# Mutating an antibody Fv against E. coli YfbR

Target, the HD domain of the Escherichia coli 5'-deoxynucleotidase YfbR: VSEHSLQVAMVAHALAAIKNRKFGGNVNAERIALLAMYHDASEVLTGDLPTPVKYFNSQIAQEYKAIEKIAQQKLVDMVPEELRDIFAPLIDEHAYSDEEKSLVKQADALCAY

Starting Fv, numbered sequentially along each chain: VH: EVQLVQSGAEVKKPGSSVKVSCKASGGIFRNFAISWVRQAPGQGLEWMGGITVGEGTTNYAQKFQGRVTITADESTSTAYMELSSLRSEDTAVYYCARSYSGVWTTFHSWGQGTLVTVSS VL: NFMLTQPHSVSESPGKTVTISCTRSSGSIEIEGVYWYQQRPGSAPTTVIYRDNNRPSGVPDRFSGSIDSSSNSASLTISGLKTEDEADYYCQSQDIYKDIYVFGGGTKLTVL

Folding the sequences together gives this model.
Amino acid sequence: VSEHSLQVAMVAHALAAIKNRKFGGNVNAERIALLAMYHDASEVLTGDLPTPVKYFNSQIAQEYKAIEKIAQQKLVDMVPEELRDIFAPLIDEHAYSDEEKSLVKQADALCAY
Amino acid sequence: EVQLVQSGAEVKKPGSSVKVSCKASGGIFRNFAISWVRQAPGQGLEWMGGITVGEGTTNYAQKFQGRVTITADESTSTAYMELSSLRSEDTAVYYCARSYSGVWTTFHSWGQGTLVTVSS
Amino acid sequence: NFMLTQPHSVSESPGKTVTISCTRSSGSIEIEGVYWYQQRPGSAPTTVIYRDNNRPSGVPDRFSGSIDSSSNSASLTISGLKTEDEADYYCQSQDIYKDIYVFGGGTKLTVL
């Protein structure tokens, strides 16, 4: 999990930089790297399920998403109160913009092959 | 520290609408989830609904579905709750409360409350 | 949807301990979590316990929370009662699938 998240962060940073430099984008590459670092933080609590198991059928996928949401809630509750406004939006993908989600997802896919 | 300041008390006639504002200061507004909770005189707290500010996603308690609209304006860091077709039983103090976006674990900050009185 | 049931009132003497219960009608209170709020007369609520047994800064350690999975209930325990603890107390839980919140009916704590 942590090795994967670091790799995704490096790739996401590169994708953001390429988008800005070569394709006229205007994303915050440093923020993209941070989002990528934390996008799977809940796996510390849930463990990483193989993609075929996660999406075996629609019921299992729904239950896994609920488990992820609970894990994210628990992680945020573990953060010192003074720091929660910094870490909560990194842990919870609902705080990502559509463009940020897309870049992190692309980087994640590239790291998985 | 996040502070929530609500608009002032209102007196409304049955059948009209009310729109209460909740201005946030501190923190990053788009990362908040804002809920609206009301309390009729002598009664308990009742969750009405909320909005995940960054996504704009709303969820409403079934009791209020169709009568409540919750919105947020990122440019002014202000959330709004509009309740239509007012009745006398809608007389209550309306609170806004903040949690983190998508992580609705607790209400960390509460507004001071807005008294809405519905009378003819 | 689910309901959270609290006793309507409890009372106890200064220095003693009181426990306020909160029973969830369906779904797991342990999984969904429970949160506790204090409301003094004329004031907005404030959080005294978040997710089961955690205290925000500024809340005295005489406030504690617990979960009993077998009865699908939670408890707020206030030890060393002070007259300033006299307030209404609400439990709150969620339905993680529907992204909704439900409050208990509230408990009036009287410190005699």

All structures and changes in binding were predicted by computation, and none was confirmed by measurement.

## VL Y97R

VL Y97 lay against target Q62, E63 and A66 and hydrogen-bonded to E63. Predicted affinity with arginine was unaltered, so the starting design remained the parent. R97 formed a salt bridge with E63 and a hydrogen bond with Q62, perhaps an even trade for the ring's packing.

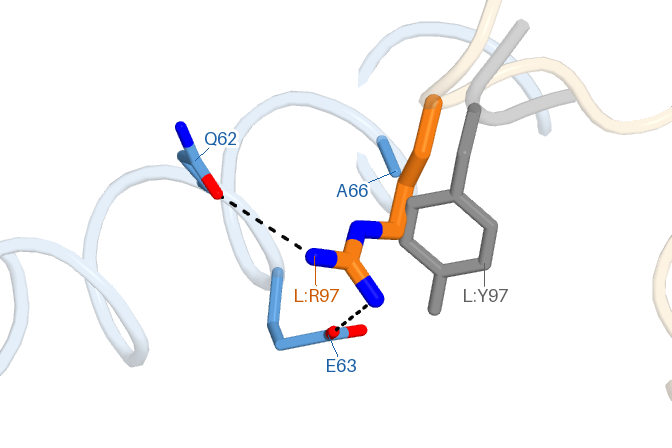
VL Y97R, with the old side chain gray, the new one orange, and target Q62, E63 and A66 blue. These views use one predicted model apiece and draw its polar contacts as dashes; the description keeps to bonds found in a majority of the models.

## VH G102V + T105P + VL Q94E + Y97I

VH G102 grazed target D92 and H94, while VH T105 had no steady contact. VL Q94 and Y97 hydrogen-bonded to target Q73 and E63, respectively. On the target, this mutant was a predicted wash and was not kept. It could not be placed reliably, so contacts offered no explanation.

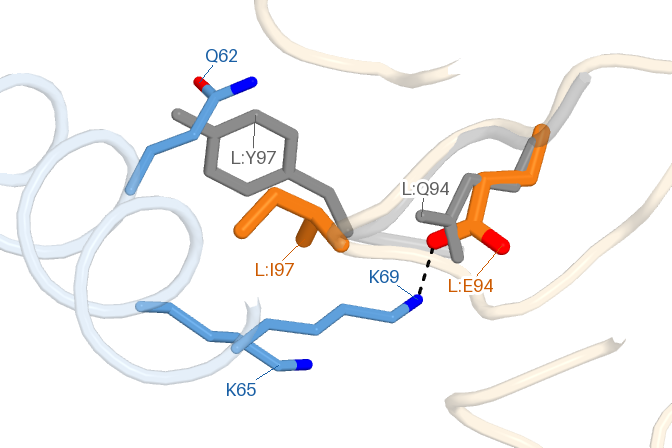
VL Q94E + Y97I near target Q62, K65 and K69, with the old binder laid onto the new pose.

## VH H108W

VH H108, in CDR-H3, only brushed target R84. The tryptophan mutant was predicted to outperform the parent and replaced it. W108 also only brushed R84, so its contacts did not account for the gain.

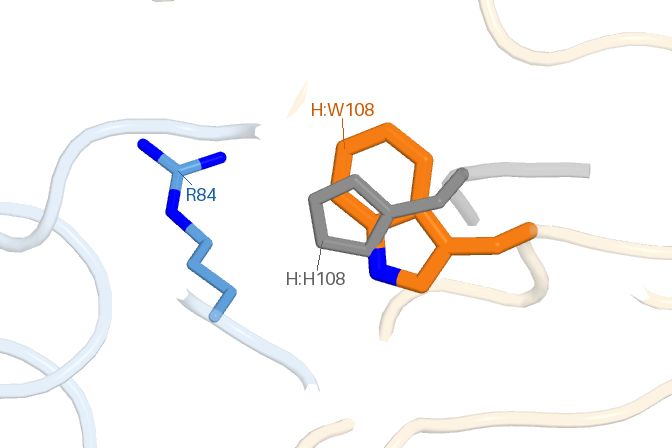
VH H108W beside target R84.

## VH E55Y

VH E55, in CDR-H2, rested on target H94 and formed a salt bridge with target K101. Predicted affinity with tyrosine was compromised, and the parent stayed. The ring spread along target H94 to S97 and hydrogen-bonded to the backbone there. That apparently could not repay the lost charge pair and the loss of CDR-H3 hydrogen bonds to target D92.

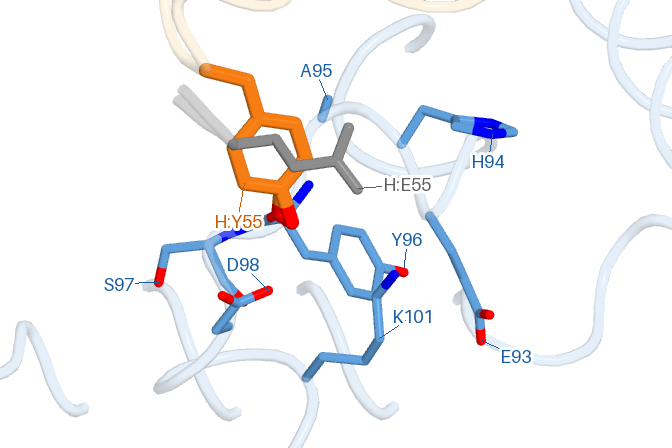
VH E55Y with target H94, Y96, S97 and K101.

## VH T52V + W104I + VL I96V + Y97R

VH T52 touched target H94, and VH W104 covered target Q73 and V76. VL I96 and Y97 lined the target helix from E63 to I70. The modelled effect on binding was neutral, and the set was dropped. VH V52 and I104 made only faint contact, a loss that the salt bridge from VL R97 to target E63 may have offset.

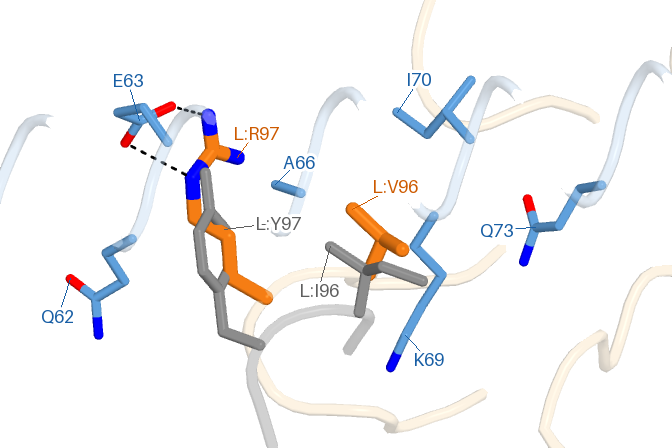
VL I96V + Y97R with target E63, A66, K69 and I70.

## VH E55D + V103T + T106L + VL P56S

VH E55 paired with target K101, and VH V103 nestled among target Q73, D92 and H94. VH T106 had no steady partner, and VL P56 grazed target E81. This set was predicted to underperform the parent and was discarded. D55 kept the salt bridge and added hydrogen bonds to H94, but T103 lost valine's packing and backbone bonds. A polar group may suit that spot poorly, though the mutation was not tested alone.

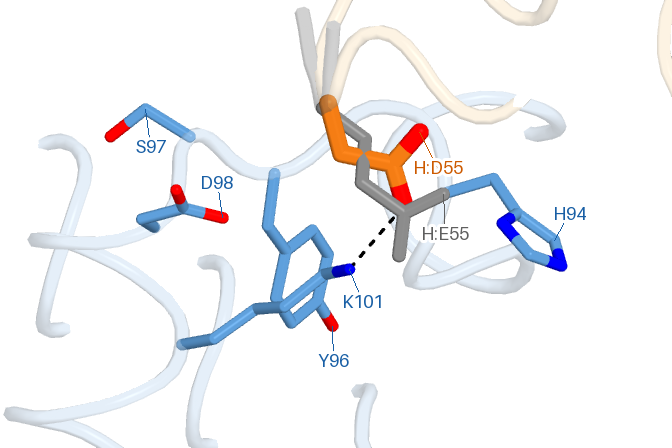
VH E55D with target H94 and K101.

## VH T52I + E55D + W104R + T106R

VH T52 and E55 both met target H94, VH W104 lay on target Q73 and V76, and VH T106 had no regular contact. Computed affinity fell, leaving the parent in place. D55 lost the bridge to target K101, and R104 found no steady partner. R106 paired with target D77 but sat near target R84, so repulsion may have compounded the lost contacts.

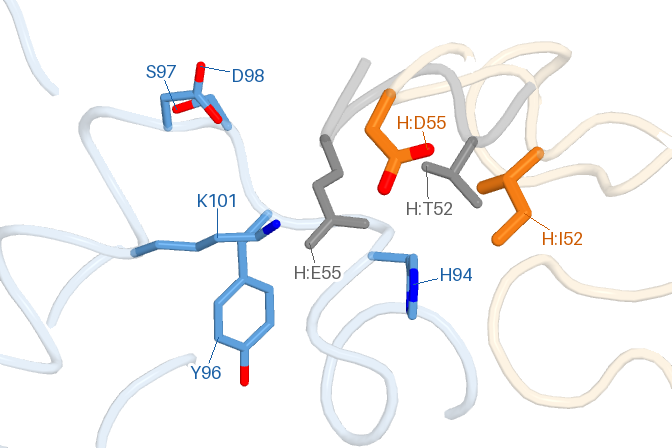
VH T52I + E55D with target H94 and K101.

## VL Y50R

The framework residue VL Y50 leaned on target D77 and R84, hydrogen-bonding to the latter. Arginine here was a predicted impairment and was rejected. It gained a salt bridge to target E81, but placing a positive charge beside R84 probably cost more than that pair returned.

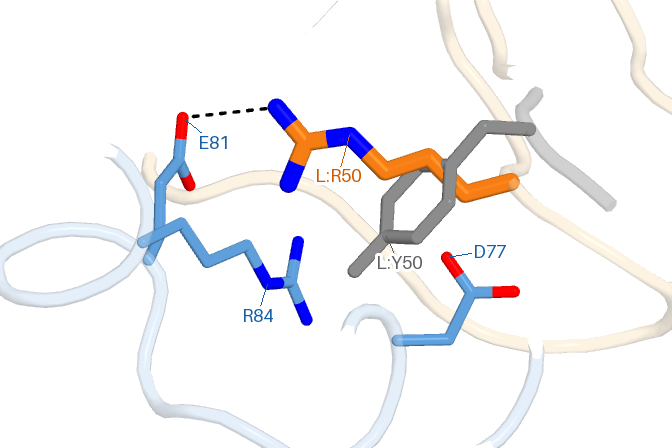
VL Y50R with target D77, E81 and R84.

## VH G102V + W104A + VL P56S + Q94E

The VH G102 backbone bonded to target D92, and VH W104 covered target Q73 and V76. VL P56 skimmed target E81, and VL Q94 bonded to Q73. The mutant fell short of the parent in predicted binding and was set aside. S56 gained a hydrogen bond to E81 and E94 a salt bridge to target K69, but A104 scarcely reached V76. Lost nonpolar packing was one possible cause.

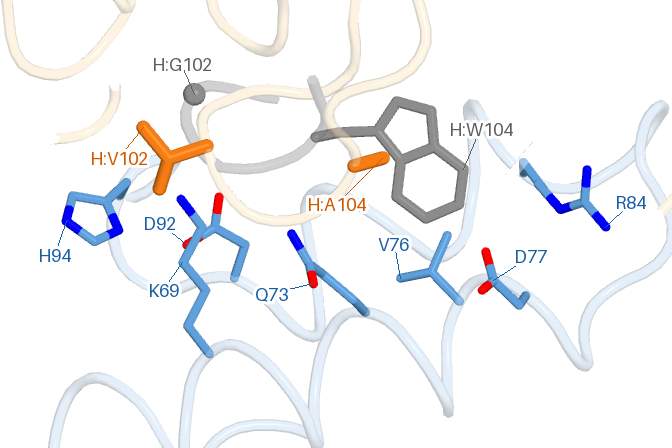
VH G102V + W104A with target K69, V76, D92 and H94.

## VH R30L + S101K + VL Q94L + Y97L

VH R30 paired with target E100, while VH S101, VL Q94 and VL Y97 hydrogen-bonded to target D92, Q73 and E63, respectively. Predicted affinity was severely compromised, and the parent stayed. No reliable pose emerged, although replacing so many polar partners together was a plausible cause.

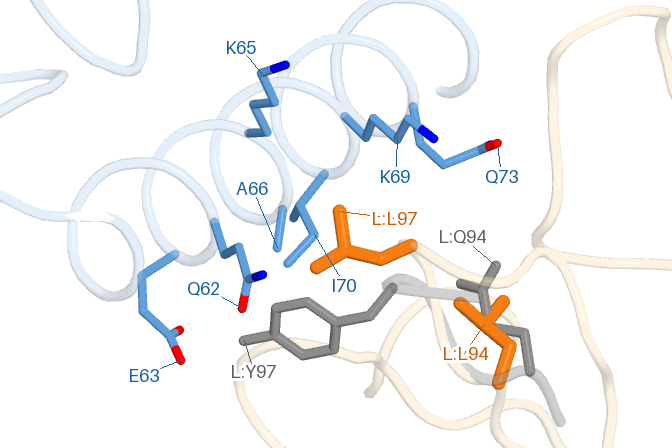
VL Q94L + Y97L with target E63, A66 and Q73.

## VH N31Q + G102Y + VL R51Y + Y97I

VH N31 touched target P89, and the VH G102 backbone bonded to target D92. VL R51 and Y97 bonded to target Q73 and E63, respectively. On the target, the set was a large predicted impairment and was discarded. Its placement was too uncertain for contacts to explain the drop.

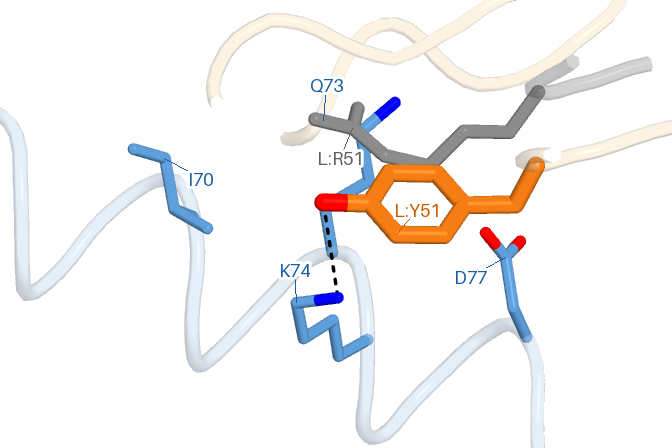
VL R51Y with target I70, Q73, K74 and D77.

## VH E55D + T105P + VL I96V + Y97R

VH E55 met target H94 and K101, and VH T105 grazed target Q73. VL I96 sat on target A66, K69 and I70, and VL Y97 bonded to target E63. This mutant was predicted to outperform the parent, and all four mutations were carried forward.

D55 kept the K101 salt bridge and added hydrogen bonds to H94, while P105 settled against Q73. V96 retained isoleucine's packing partners, and R97 paired with E63. Proline may also have stiffened CDR-H3. Each mutation had already appeared in a mutant that brought no gain, so none could be credited alone.

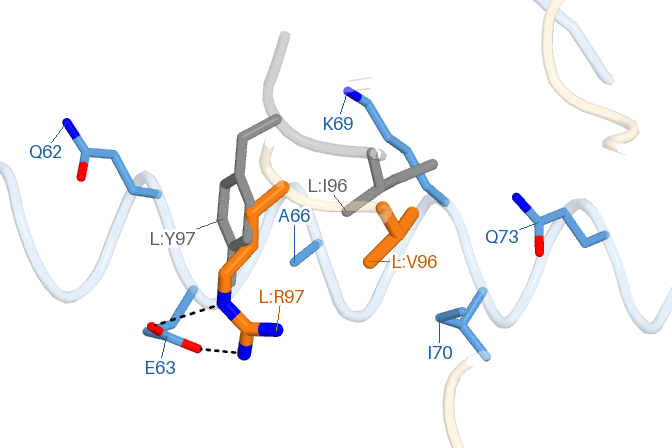
VL I96V + Y97R beside target E63, A66, K69 and I70.

## VH W108L

In the new parent, VH W108 rested against target E81. Predicted affinity with leucine was unaltered, and tryptophan stayed. L108 made no steady contact, suggesting that the ring's packing mattered little in this background.

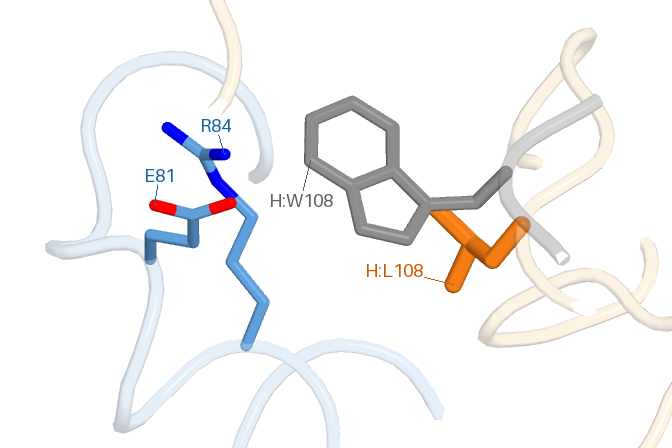
VH W108L with target E81 and R84.

## VH W104I

VH W104 now touched target Q73, V76 and R84 and hydrogen-bonded to target D77. Isoleucine was a predicted wash and was not adopted. It kept only the V76 contact, but a new salt bridge from VH R98 to target D85 may have compensated.

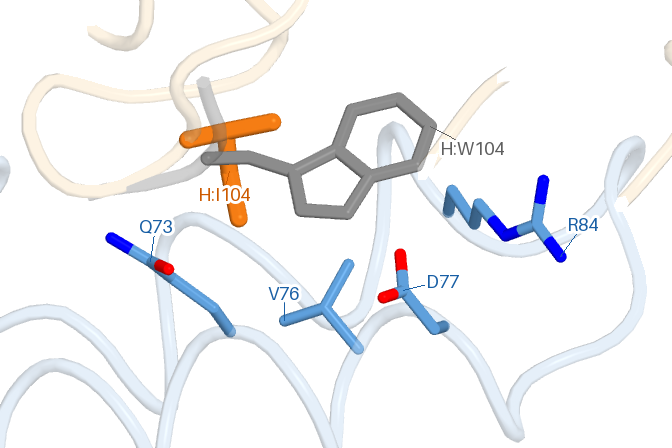
VH W104I with target Q73, V76, D77 and R84.

## VH I28T + W104I + W108H + VL D52N

VH I28 and VL D52 had no steady target contacts. VH W104 spanned target Q73, V76, D77 and R84, and VH W108 met target E81. The set was predicted to edge slightly ahead of the parent and replaced it. I104 held V76, and VH R98 again paired with target D85, while T28, N52 and the restored H108 made no lasting contact. Since W104I alone had been neutral, the contacts left this small gain unexplained.

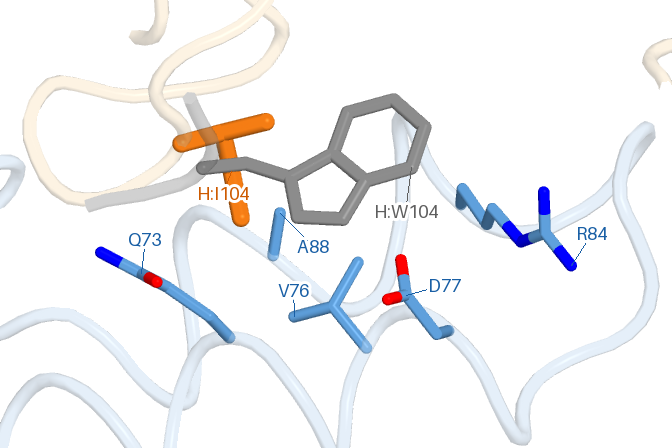
VH W104I with target Q73, V76, D77, R84 and A88.

## VH S101M + VL I31S + S57H + R97I

VH S101 hydrogen-bonded to target D92. VL I31 grazed target I70, VL S57 bonded to target E81, and VL R97 paired with target E63. Computed affinity was compromised, and the set was dropped. M101 packed more widely but lost the D92 bond, and I97 gave up the salt bridge, while S31 and H57 kept their partners. The added packing probably failed to replace the polar contacts.

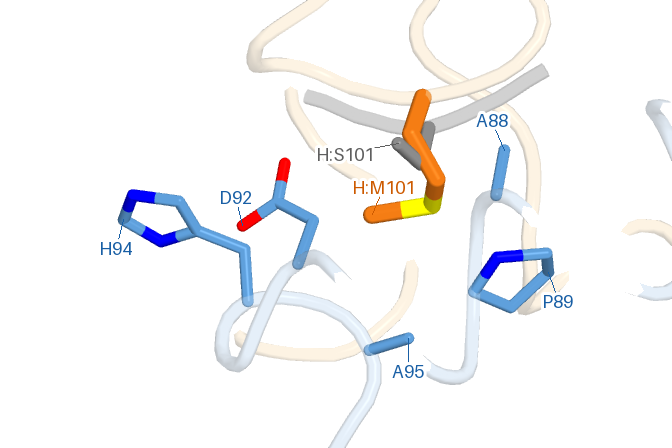
VH S101M with target A88, P89, D92, H94 and A95.

## VL I31L

VL I31, in CDR-L1, scarcely reached target I70. Leucine made no clear difference to modelled binding, so the parent stayed. Its contact was equally faint, as might be expected of a conservative swap at the rim.

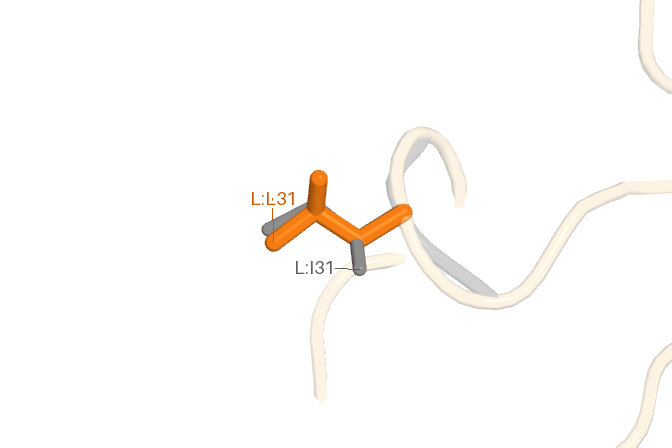
VL I31L, with no target residue near enough to draw.

## VH V103F

VH V103 fitted against target K69, Q72 and D92, with backbone bonds to target Q73 and D92. By prediction, the phenylalanine mutant probably underperformed the parent, and it was not kept. F103 preserved the backbone bonds but exchanged target Q72 for H94, hinting that the larger ring fitted less well.

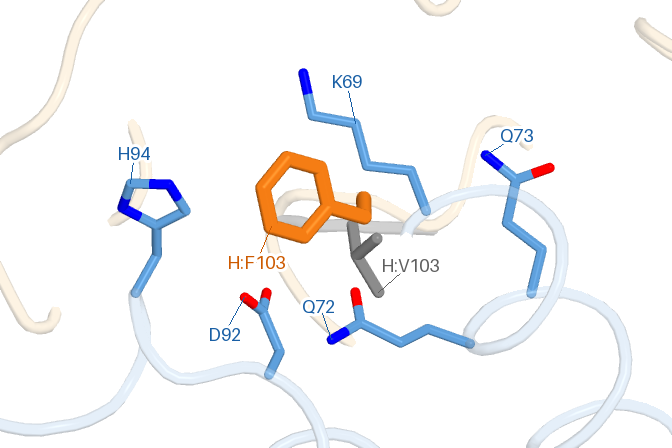
VH V103F with target K69, Q72, Q73, D92 and H94.

## The resulting design

The best design carried VH I28T + E55D + W104I + T105P and VL D52N + I96V + Y97R. It was predicted to bind far better than the starting Fv, with moderate confidence in the modelled interface.

Final sequences: VH: EVQLVQSGAEVKKPGSSVKVSCKASGGTFRNFAISWVRQAPGQGLEWMGGITVGDGTTNYAQKFQGRVTITADESTSTAYMELSSLRSEDTAVYYCARSYSGVIPTFHSWGQGTLVTVSS VL: NFMLTQPHSVSESPGKTVTISCTRSSGSIEIEGVYWYQQRPGSAPTTVIYRNNNRPSGVPDRFSGSIDSSSNSASLTISGLKTEDEADYYCQSQDVRKDIYVFGGGTKLTVL

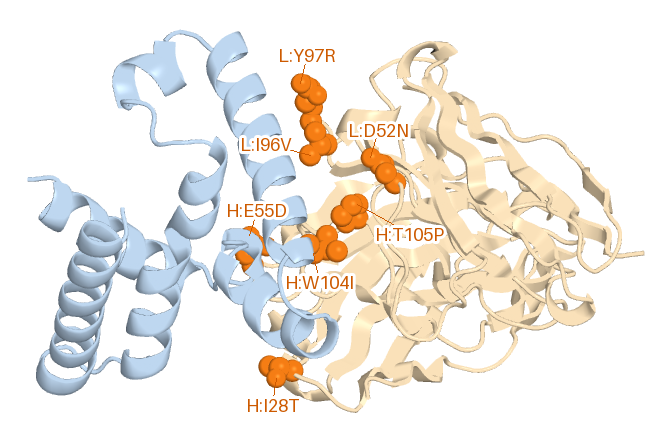
The final complex, with the target pale blue, the binder pale orange, and side chains that differ from the start as orange spheres.

## What YfbR wanted from a binder

The predictions favored compact residues at the center of CDR-H3. VH S101, G102 and V103 hydrogen-bonded to target D92, and VH P105 lay on target Q73. At VH 104, a substantial hydrophobe, either isoleucine or tryptophan, covered target V76. Tyrosines at VH 100 and VL 50 both rested against target R84.

Around this center, the models favored complementary charges: acids at VH 55 and VL 99 for target K101 and K69, and arginines at VH 30, VH 98, VL 51 and VL 97 for target E100, D85, D77 and E63, respectively. Tyrosine served about as well at VL 97 in the starting design. VL S57 and Q94 supplied hydrogen bonds to target E81 and Q73, and a branched hydrophobe at VL 96 covered target A66 and I70.

The predictions argued against tyrosine at VH 55, arginine at VL 50 and probably phenylalanine at VH 103. They also disfavored combinations that put alanine or arginine at VH 104 or replaced several polar partners at once.